# Substitutions in a minibinder against a type III secretion chaperone

The target is a type III secretion system chaperone from Ramlibacter.

Target sequence: MTLNEALAGLNAQFRLEPFPPEEDGRTYYRFDEVTVGLAQAFQPGFLAARSWVGTVGCDDEAAVANLALANRRLPFAPDAVLGIDGEGEVFLDQRIGGDELTHDMLLNSLSRLVNEAQAWKQRLANGSPAAETKPDMGGLRA

Starting binder: MKLLSIKKIKIEGVDYFVERYEFEGELVVLVRDIKTGDISPIRFKALSKEGSKLKLEIDVLYDLYEVIIN

Co-folded model of the target and the binder:
């Protein structure tokens, strides 16, 4: 499944008009309070999905350590990873696909990502107000 | 990879080393279980203006894991 096929299938599923990617090259879909950005993965035949899940202090040793420990135990590892940017924003990234990816498999993978991202947003929200999140990462609702 | 610091920390009764390294201008943190030697990495990524290629993010984590394990 190509990126264009995946986007067309999602837009048809959710009754959305096609819309352009954001400046980061990702097309964003919102599932309640979880936003998922889709792009072409570098590996041919794979899609890349990213969801912002919160913020940590880069010098907060316990918070950073807990994220690192979680990376060994993500439900769909090794195809998923938690990462932190230079500003302390935390992302859950997932590789989805292969040549045999179907629309139903894509929806299943996105559903699992959304559920895991929601769980991580709740875990991290104990330290940060939700109003300080990056609400402009996604442009459109699913 | 350049070692920046090592700090001992206890999480839920388990002792770890939190090892911070500089790698290609980025911060890499390895959490090492002192008893088992198991390693759990996390990387602080620089923001890129070239877009958001998931391969770079996943391959960097995978490559880091290969370097540490092998």
């Amino acid at each position: 499944m190509t990126l264009n096929e995946a986007l067309a299938g999602l837009n048809a599923q959710f009754r959305l008009e096609p819309f352009p990617p954001e400046e980061d090259g990702r097309t964003y879909y919102r599932f309640d309070e979880v936003t998922v950005g889709l792009a072409q993965a570098f590996q041919p035949g794979f899609l890349a999905a990213r969801s912002w899940v919160g913020t940590v202090g880069c010098d907060d040793e316990a918070a950073v350590a807990n994220l690192a420990l979680a990376n060994r135990r993500l439900p769909f590892a090794p195809d998923a990873v938690l990462g932190i940017d230079g500003e302390g924003e935390v992302f859950l990234d997932q590789r989805i696909g292969g040549d045999e990816l179907t629309h139903d498999m894509l929806l299943n993978s996105l559903s699992r990502l959304v559920n895991e991202a929601q769980a991580w947003k709740q875990r991290l929200a104990n330290g940060s107000p939700a109003a300080e999140t990056k609400p402009d990462m996604g442009g459109l609702r699913a | 990879m350049k070692l920046l610091s090592i700090k001992k920390i206890k999480i839920e009764g388990v002792d770890y080393f939190v090892e911070r390294y500089e790698f290609e201008g980025e911060l890499v943190v390895l959490v090492r279980d002192i008893k088992t030697g198991d390693i759990s990495p996390i990387r602080f990524k620089a923001l890129s203006k070239e877009g958001s290629k998931l391969k770079l993010e996943i391959d960097v984590l995978y490559d880091l894991y290969e370097v540490i394990i092998n």

All structures and effects on binding described here come from computation, and none has been measured by experiment.

## 1. V31L

Where V31L is made, the binder's predicted affinity slips below that of the starting design, which serves as the reference until a variant surpasses it. Binder V31, in strand 3, rests against A65, A68 and L69 of a target helix. With leucine, the complex cannot be modelled reliably, suggesting little room for an extra carbon.

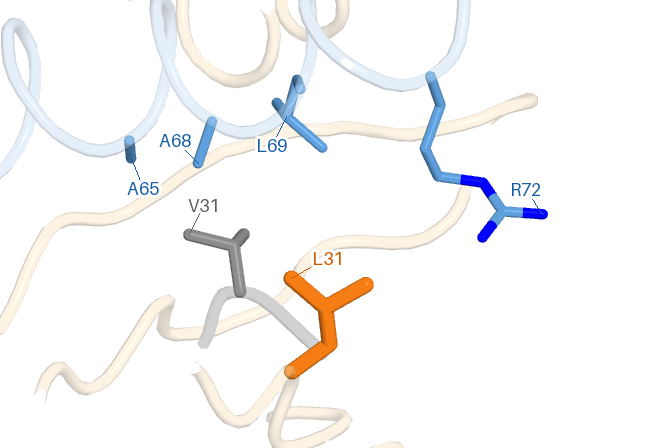
V31L on the reference pose, with the old side chain gray, the new one orange, and target A65, A68, L69 and R72 blue. Each close-up shows one of several predicted models, with close polar atoms joined by dashes; a bond that most other predictions lack is treated as absent in the text.

## 2. L54I

With L54I, the binder is predicted to perform like the reference. The loop leucine has no consistent partner, whereas isoleucine lies against target D24, G25 and R26. Other contacts appear too, including a salt bridge from binder K7 to target E61, but they bring no net benefit, and L54 stays.

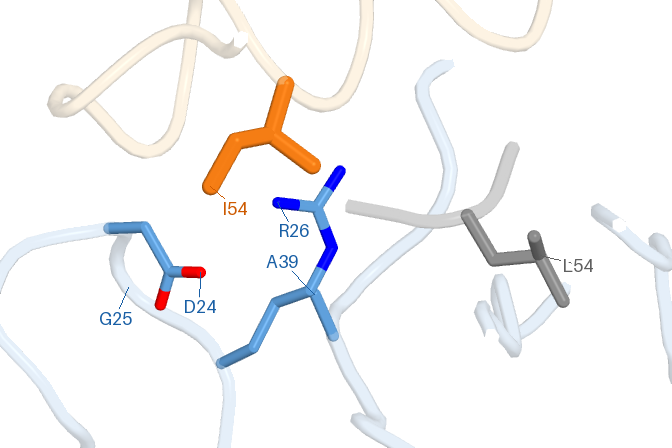
L54I near target D24, G25 and R26, with the old binder laid onto the new pose.

## 3. R20Q

In strand 2 of the binder, R20Q weakens predicted binding. Arginine forms a salt bridge with target E61 and a hydrogen bond to the backbone of target C58. The variant has no dependable binding mode, plausibly because the shorter, neutral glutamine cannot do both jobs. R20 is retained.

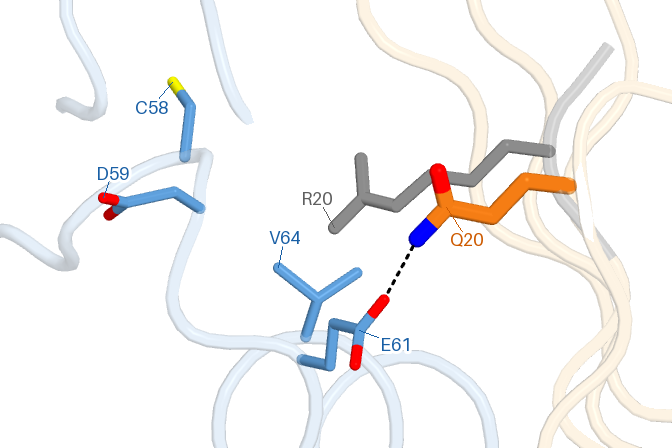
R20Q beside target C58, D59, E61 and V64.

## 4. E57F

The binder is changed by E57F, and predicted binding is impaired. E57, in the binder's helix, pairs with target R26. Phenylalanine replaces that negative charge with a bulky ring, which may be why no convincing complex emerges. The reference stands.

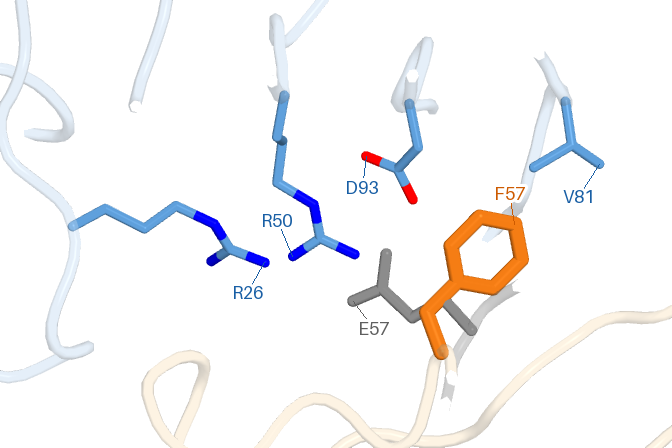
E57F on the reference pose, with target R26, R50, V81 and D93.

## 5. I42F and K55L

Where I42F and K55L are made together, computed affinity falls. Binder I42, in strand 4, nestles among target L67, A68 and I84, while loop residue K55 has no stable contact. The variant's placement is uncertain. Crowding by the ring is a reasonable guess, but the substitutions are not separated, and both are dropped.

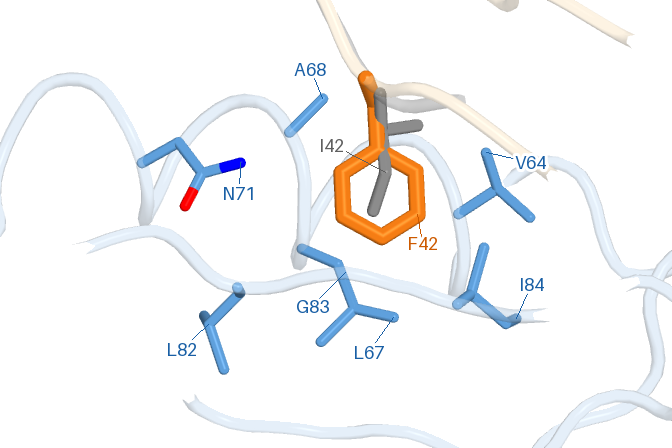
I42F among target V64, L67, A68 and I84.

## 6. Y16F

With Y16F, the binder is predicted to underperform the reference. Y16, in strand 2, leans on target L69. Phenylalanine lacks only the hydroxyl, yet the variant cannot be placed with confidence. The contact does not explain this loss, and tyrosine stays.

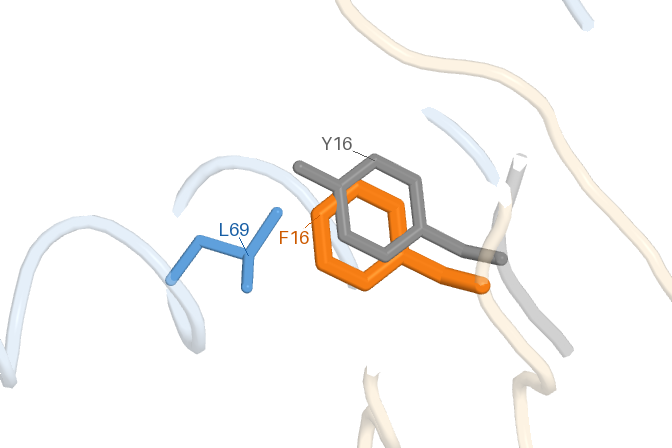
Y16F next to target L69.

## 7. K45F

In the binder loop after strand 4, K45F strengthens predicted binding. The backbone of K45 hydrogen-bonds to the backbone of target I84 and G86. Phenylalanine instead lies against target I84 and D85, and binder I58 gains contact with target V81. The added packing may account for the gain in this setting. This variant becomes the reference.

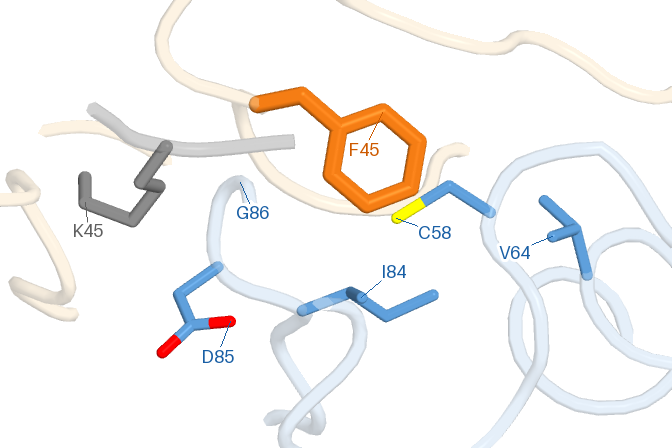
K45F beside target I84, D85 and G86.

## 8. P41G

The binder is changed by P41G, and modelled binding suffers. This strand 4 position keeps its backbone hydrogen bond to target N71. However, binder K7, I11 and R20 lose contacts with target E61, N66 and C58, respectively, while binder Y62 gains one with target A80. Flexible glycine may loosen the strand, and it is not adopted.

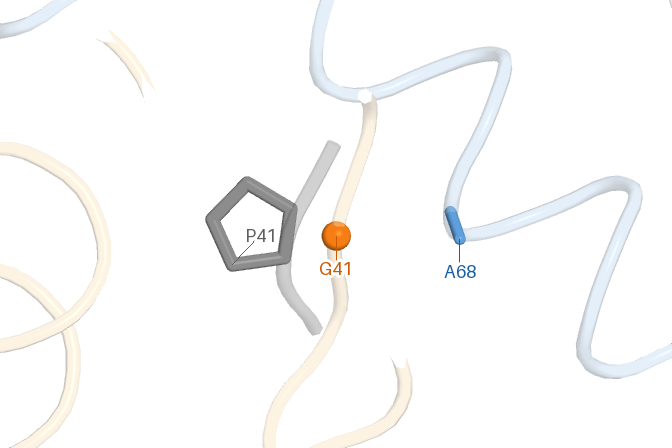
P41G near target A68.

## 9. P41V and L56D

Where P41V and L56D are made, predicted affinity climbs. Valine preserves the backbone hydrogen bond to target N71. In the binder loop, L56 only grazes target R26, but D56 sits against target A41, F42 and R95, hydrogen-bonds to the backbone of F42 and Q43, and forms a salt bridge with R95. Nearby, binder E57 gains a contact while I58 and D59 lose some.

Aspartate suits a site offering backbone amides and a positive charge, though valine, a good strand former, may also contribute. Both enter the reference.

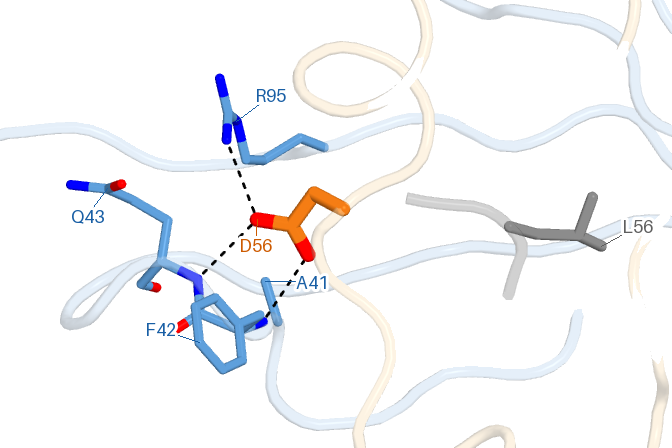
L56D with target A41, F42, Q43 and R95, the old binder laid onto the new pose.

## 10. I42T

With I42T, the binder is predicted to fall far short of the reference. I42 fills a largely nonpolar site formed by target L67, A68, L82, G83 and I84. Threonine is smaller and would bury a hydroxyl there, a likely reason that no reliable complex is found. I42 stays.

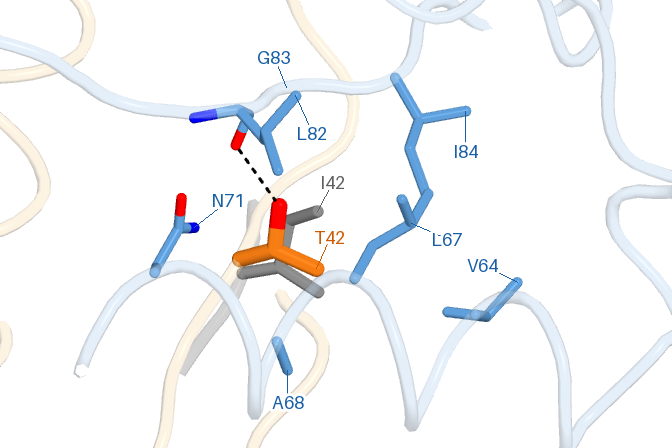
I42T among target L67, A68, L82, G83 and I84.

## 11. I9H and I58L

In the binder's first strand and its helix, I9H and I58L together greatly weaken predicted binding. I9 skims target E61, A62 and A65, and I58 rests on target V81. The variant has no well-defined placement. Either the polar ring or the altered branching could be responsible, and neither is kept.

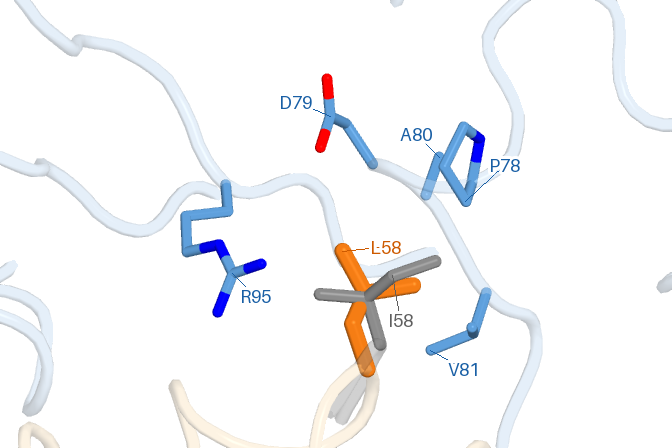
I58L near target P78, D79, V81 and R95.

## 12. S40M and V41E

The binder is changed by S40M and V41E, and predicted binding is severely impaired. In strand 4, the small S40 fits against target A68, L69 and R72, while the V41 backbone bonds to target N71. No trustworthy complex results. Methionine may crowd the target helix, or glutamate may unsettle the strand. Both are discarded.

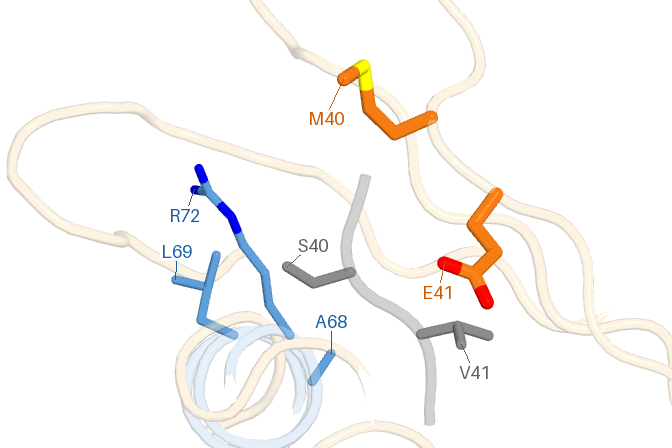
S40M and V41E on the reference pose, with target A68, L69 and R72.

## 13. L54E

Where L54E is made, computed affinity rises. Leucine and glutamate alike only brush target F42, although binder I58 gains contact with target D79. The local contacts offer no clear explanation. E54 is carried into the reference.

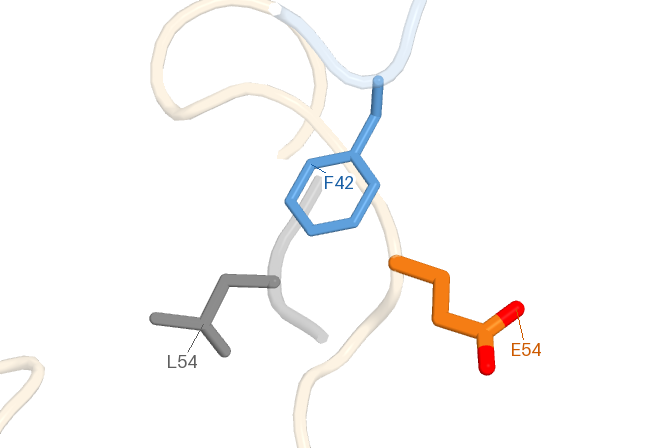
L54E near target F42.

## 14. D59E

With D59E, the binder is expected to underperform the reference. Both acids form a salt bridge from the binder's helix to target R95. Binder K55 gains contact with target F42, but binder I39 loses its backbone hydrogen bond to target R72. The longer side chain may preserve the charge pair by shifting the binder. D59 stays.

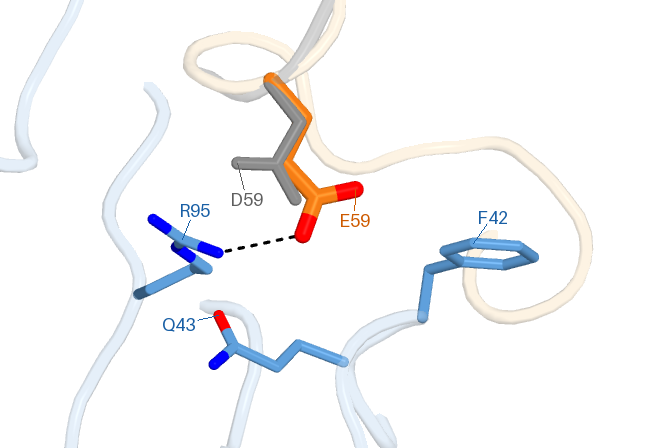
D59E with target F42, Q43 and R95.

## 15. E54M

In the binder loop, E54M leaves predicted binding about as it is. Methionine, like glutamate, makes only glancing contact with target F42. Because a neutral residue serves as well, the earlier gain from L54E probably does not depend on charge. The reference keeps E54.

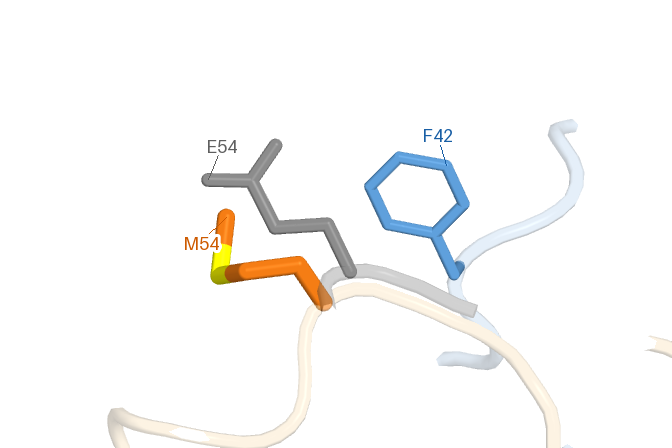
E54M near target F42.

## 16. I58Y

The binder is changed by I58Y, and a loss of predicted binding follows. I58 contacts target D79, whereas tyrosine spreads across target P78, D79 and V81, and binder K55 meets target F42. Touching more residues need not mean fitting better, and the ring may be too bulky here. I58 is retained.

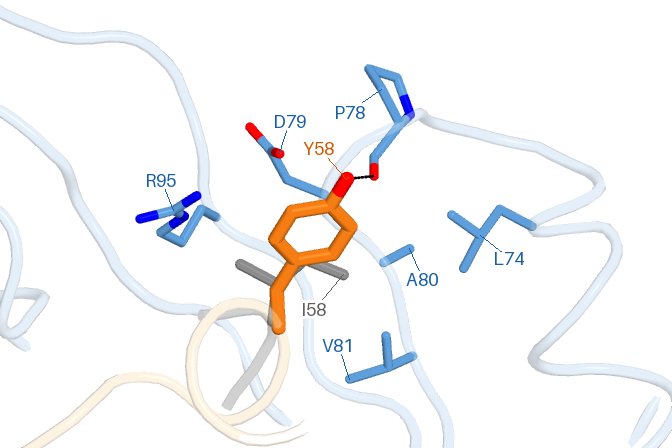
I58Y beside target P78, D79 and V81.

## 17. D56Q and D59Q

Where D56Q and D59Q are made, predicted affinity drops sharply. Both salt bridges to target R95 disappear. Binder Q56 also loses the hydrogen bonds to target F42 and Q43, and Q59 merely grazes F42. Neutral amides apparently cannot replace this pair of acids, though each one's share is unknown. Both aspartates stay.

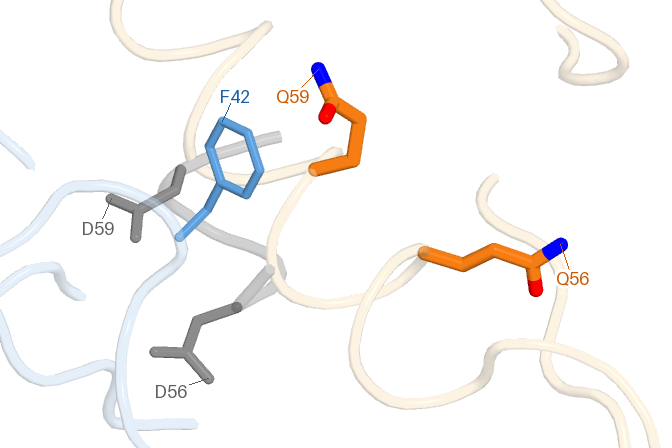
D56Q and D59Q near target F42, with the old binder laid onto the new pose.

## 18. K55R and D56I

With K55R and D56I, the binder is predicted to perform far below the reference. Arginine lies more fully against target F42 than lysine does, but isoleucine keeps none of the contacts of D56, and binder I58 parts from target D79. Losing the aspartate is the likelier cause, in line with the preceding variant, although neither isolates it. The reference is unchanged.

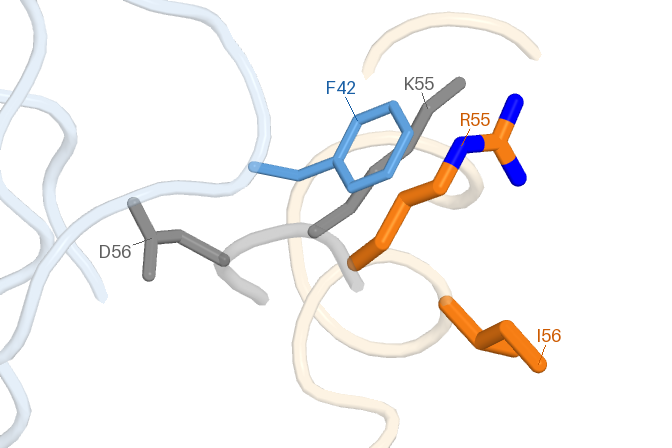
K55R and D56I near target F42, with the old binder laid onto the new pose.

## 19. F45K

In the binder loop after strand 4, F45K strengthens predicted binding. F45 contacts target R50 and G83 and shares a backbone hydrogen bond with I84. Lysine keeps that bond, adds one to target G86 and lies against D85, although it approaches the positive R50.

Binder F44 and L47 gain contacts with target V56 and G86, while binder I39, D56 and I58 give up some contact and binder E50 nears the like-charged target D85. This substitution reverses K45F, so the preference here seems to depend on the intervening changes at binder positions 41, 54 and 56. The variant becomes the reference.

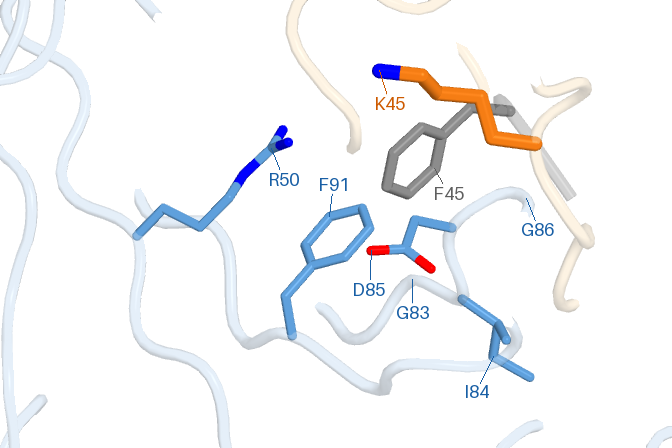
F45K among target R50, G83, I84, D85 and G86.

## The resulting design

Variant 19 is the best design overall. It differs from the start by P41V, L54E and L56D, is predicted to bind far better, and has a confidently modelled interface.

Final sequence: MKLLSIKKIKIEGVDYFVERYEFEGELVVLVRDIKTGDISVIRFKALSKEGSKEKDEIDVLYDLYEVIIN

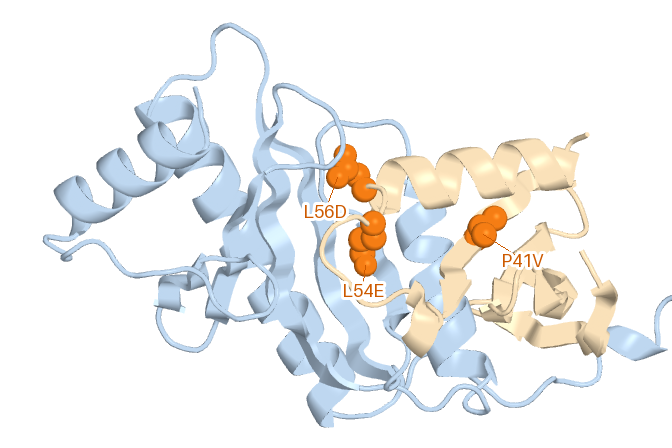
The final complex, with the target pale blue, the binder pale orange, and the side chains changed by P41V, L54E and L56D as orange spheres.

## What this target wants from a binder

The predictions favor a binder strand and adjoining loop whose backbone bonds to the target, from V41 to target N71 and from R43 and K45 to target I84 and G86. Hydrophobic side chains of matching size accompany it: binder I42 and F44 around target I84, and V29, V31 and Y16 along the target helix from V64 to L69.

They also favor complementary charges, with binder R20 facing target E61 and short acids at binder positions 56 and 59 facing target R95. Binder E57, I58 and L61 cover target V81. Position 54 accepts glutamate or methionine, and position 45 is best judged in context.

The predictions argue against extra bulk at binder positions 31 and 58, a polar residue at 42, glycine at 41, phenylalanine at 16 or 57, a longer acid at 59, and neutralizing R20 or the D56 and D59 pair.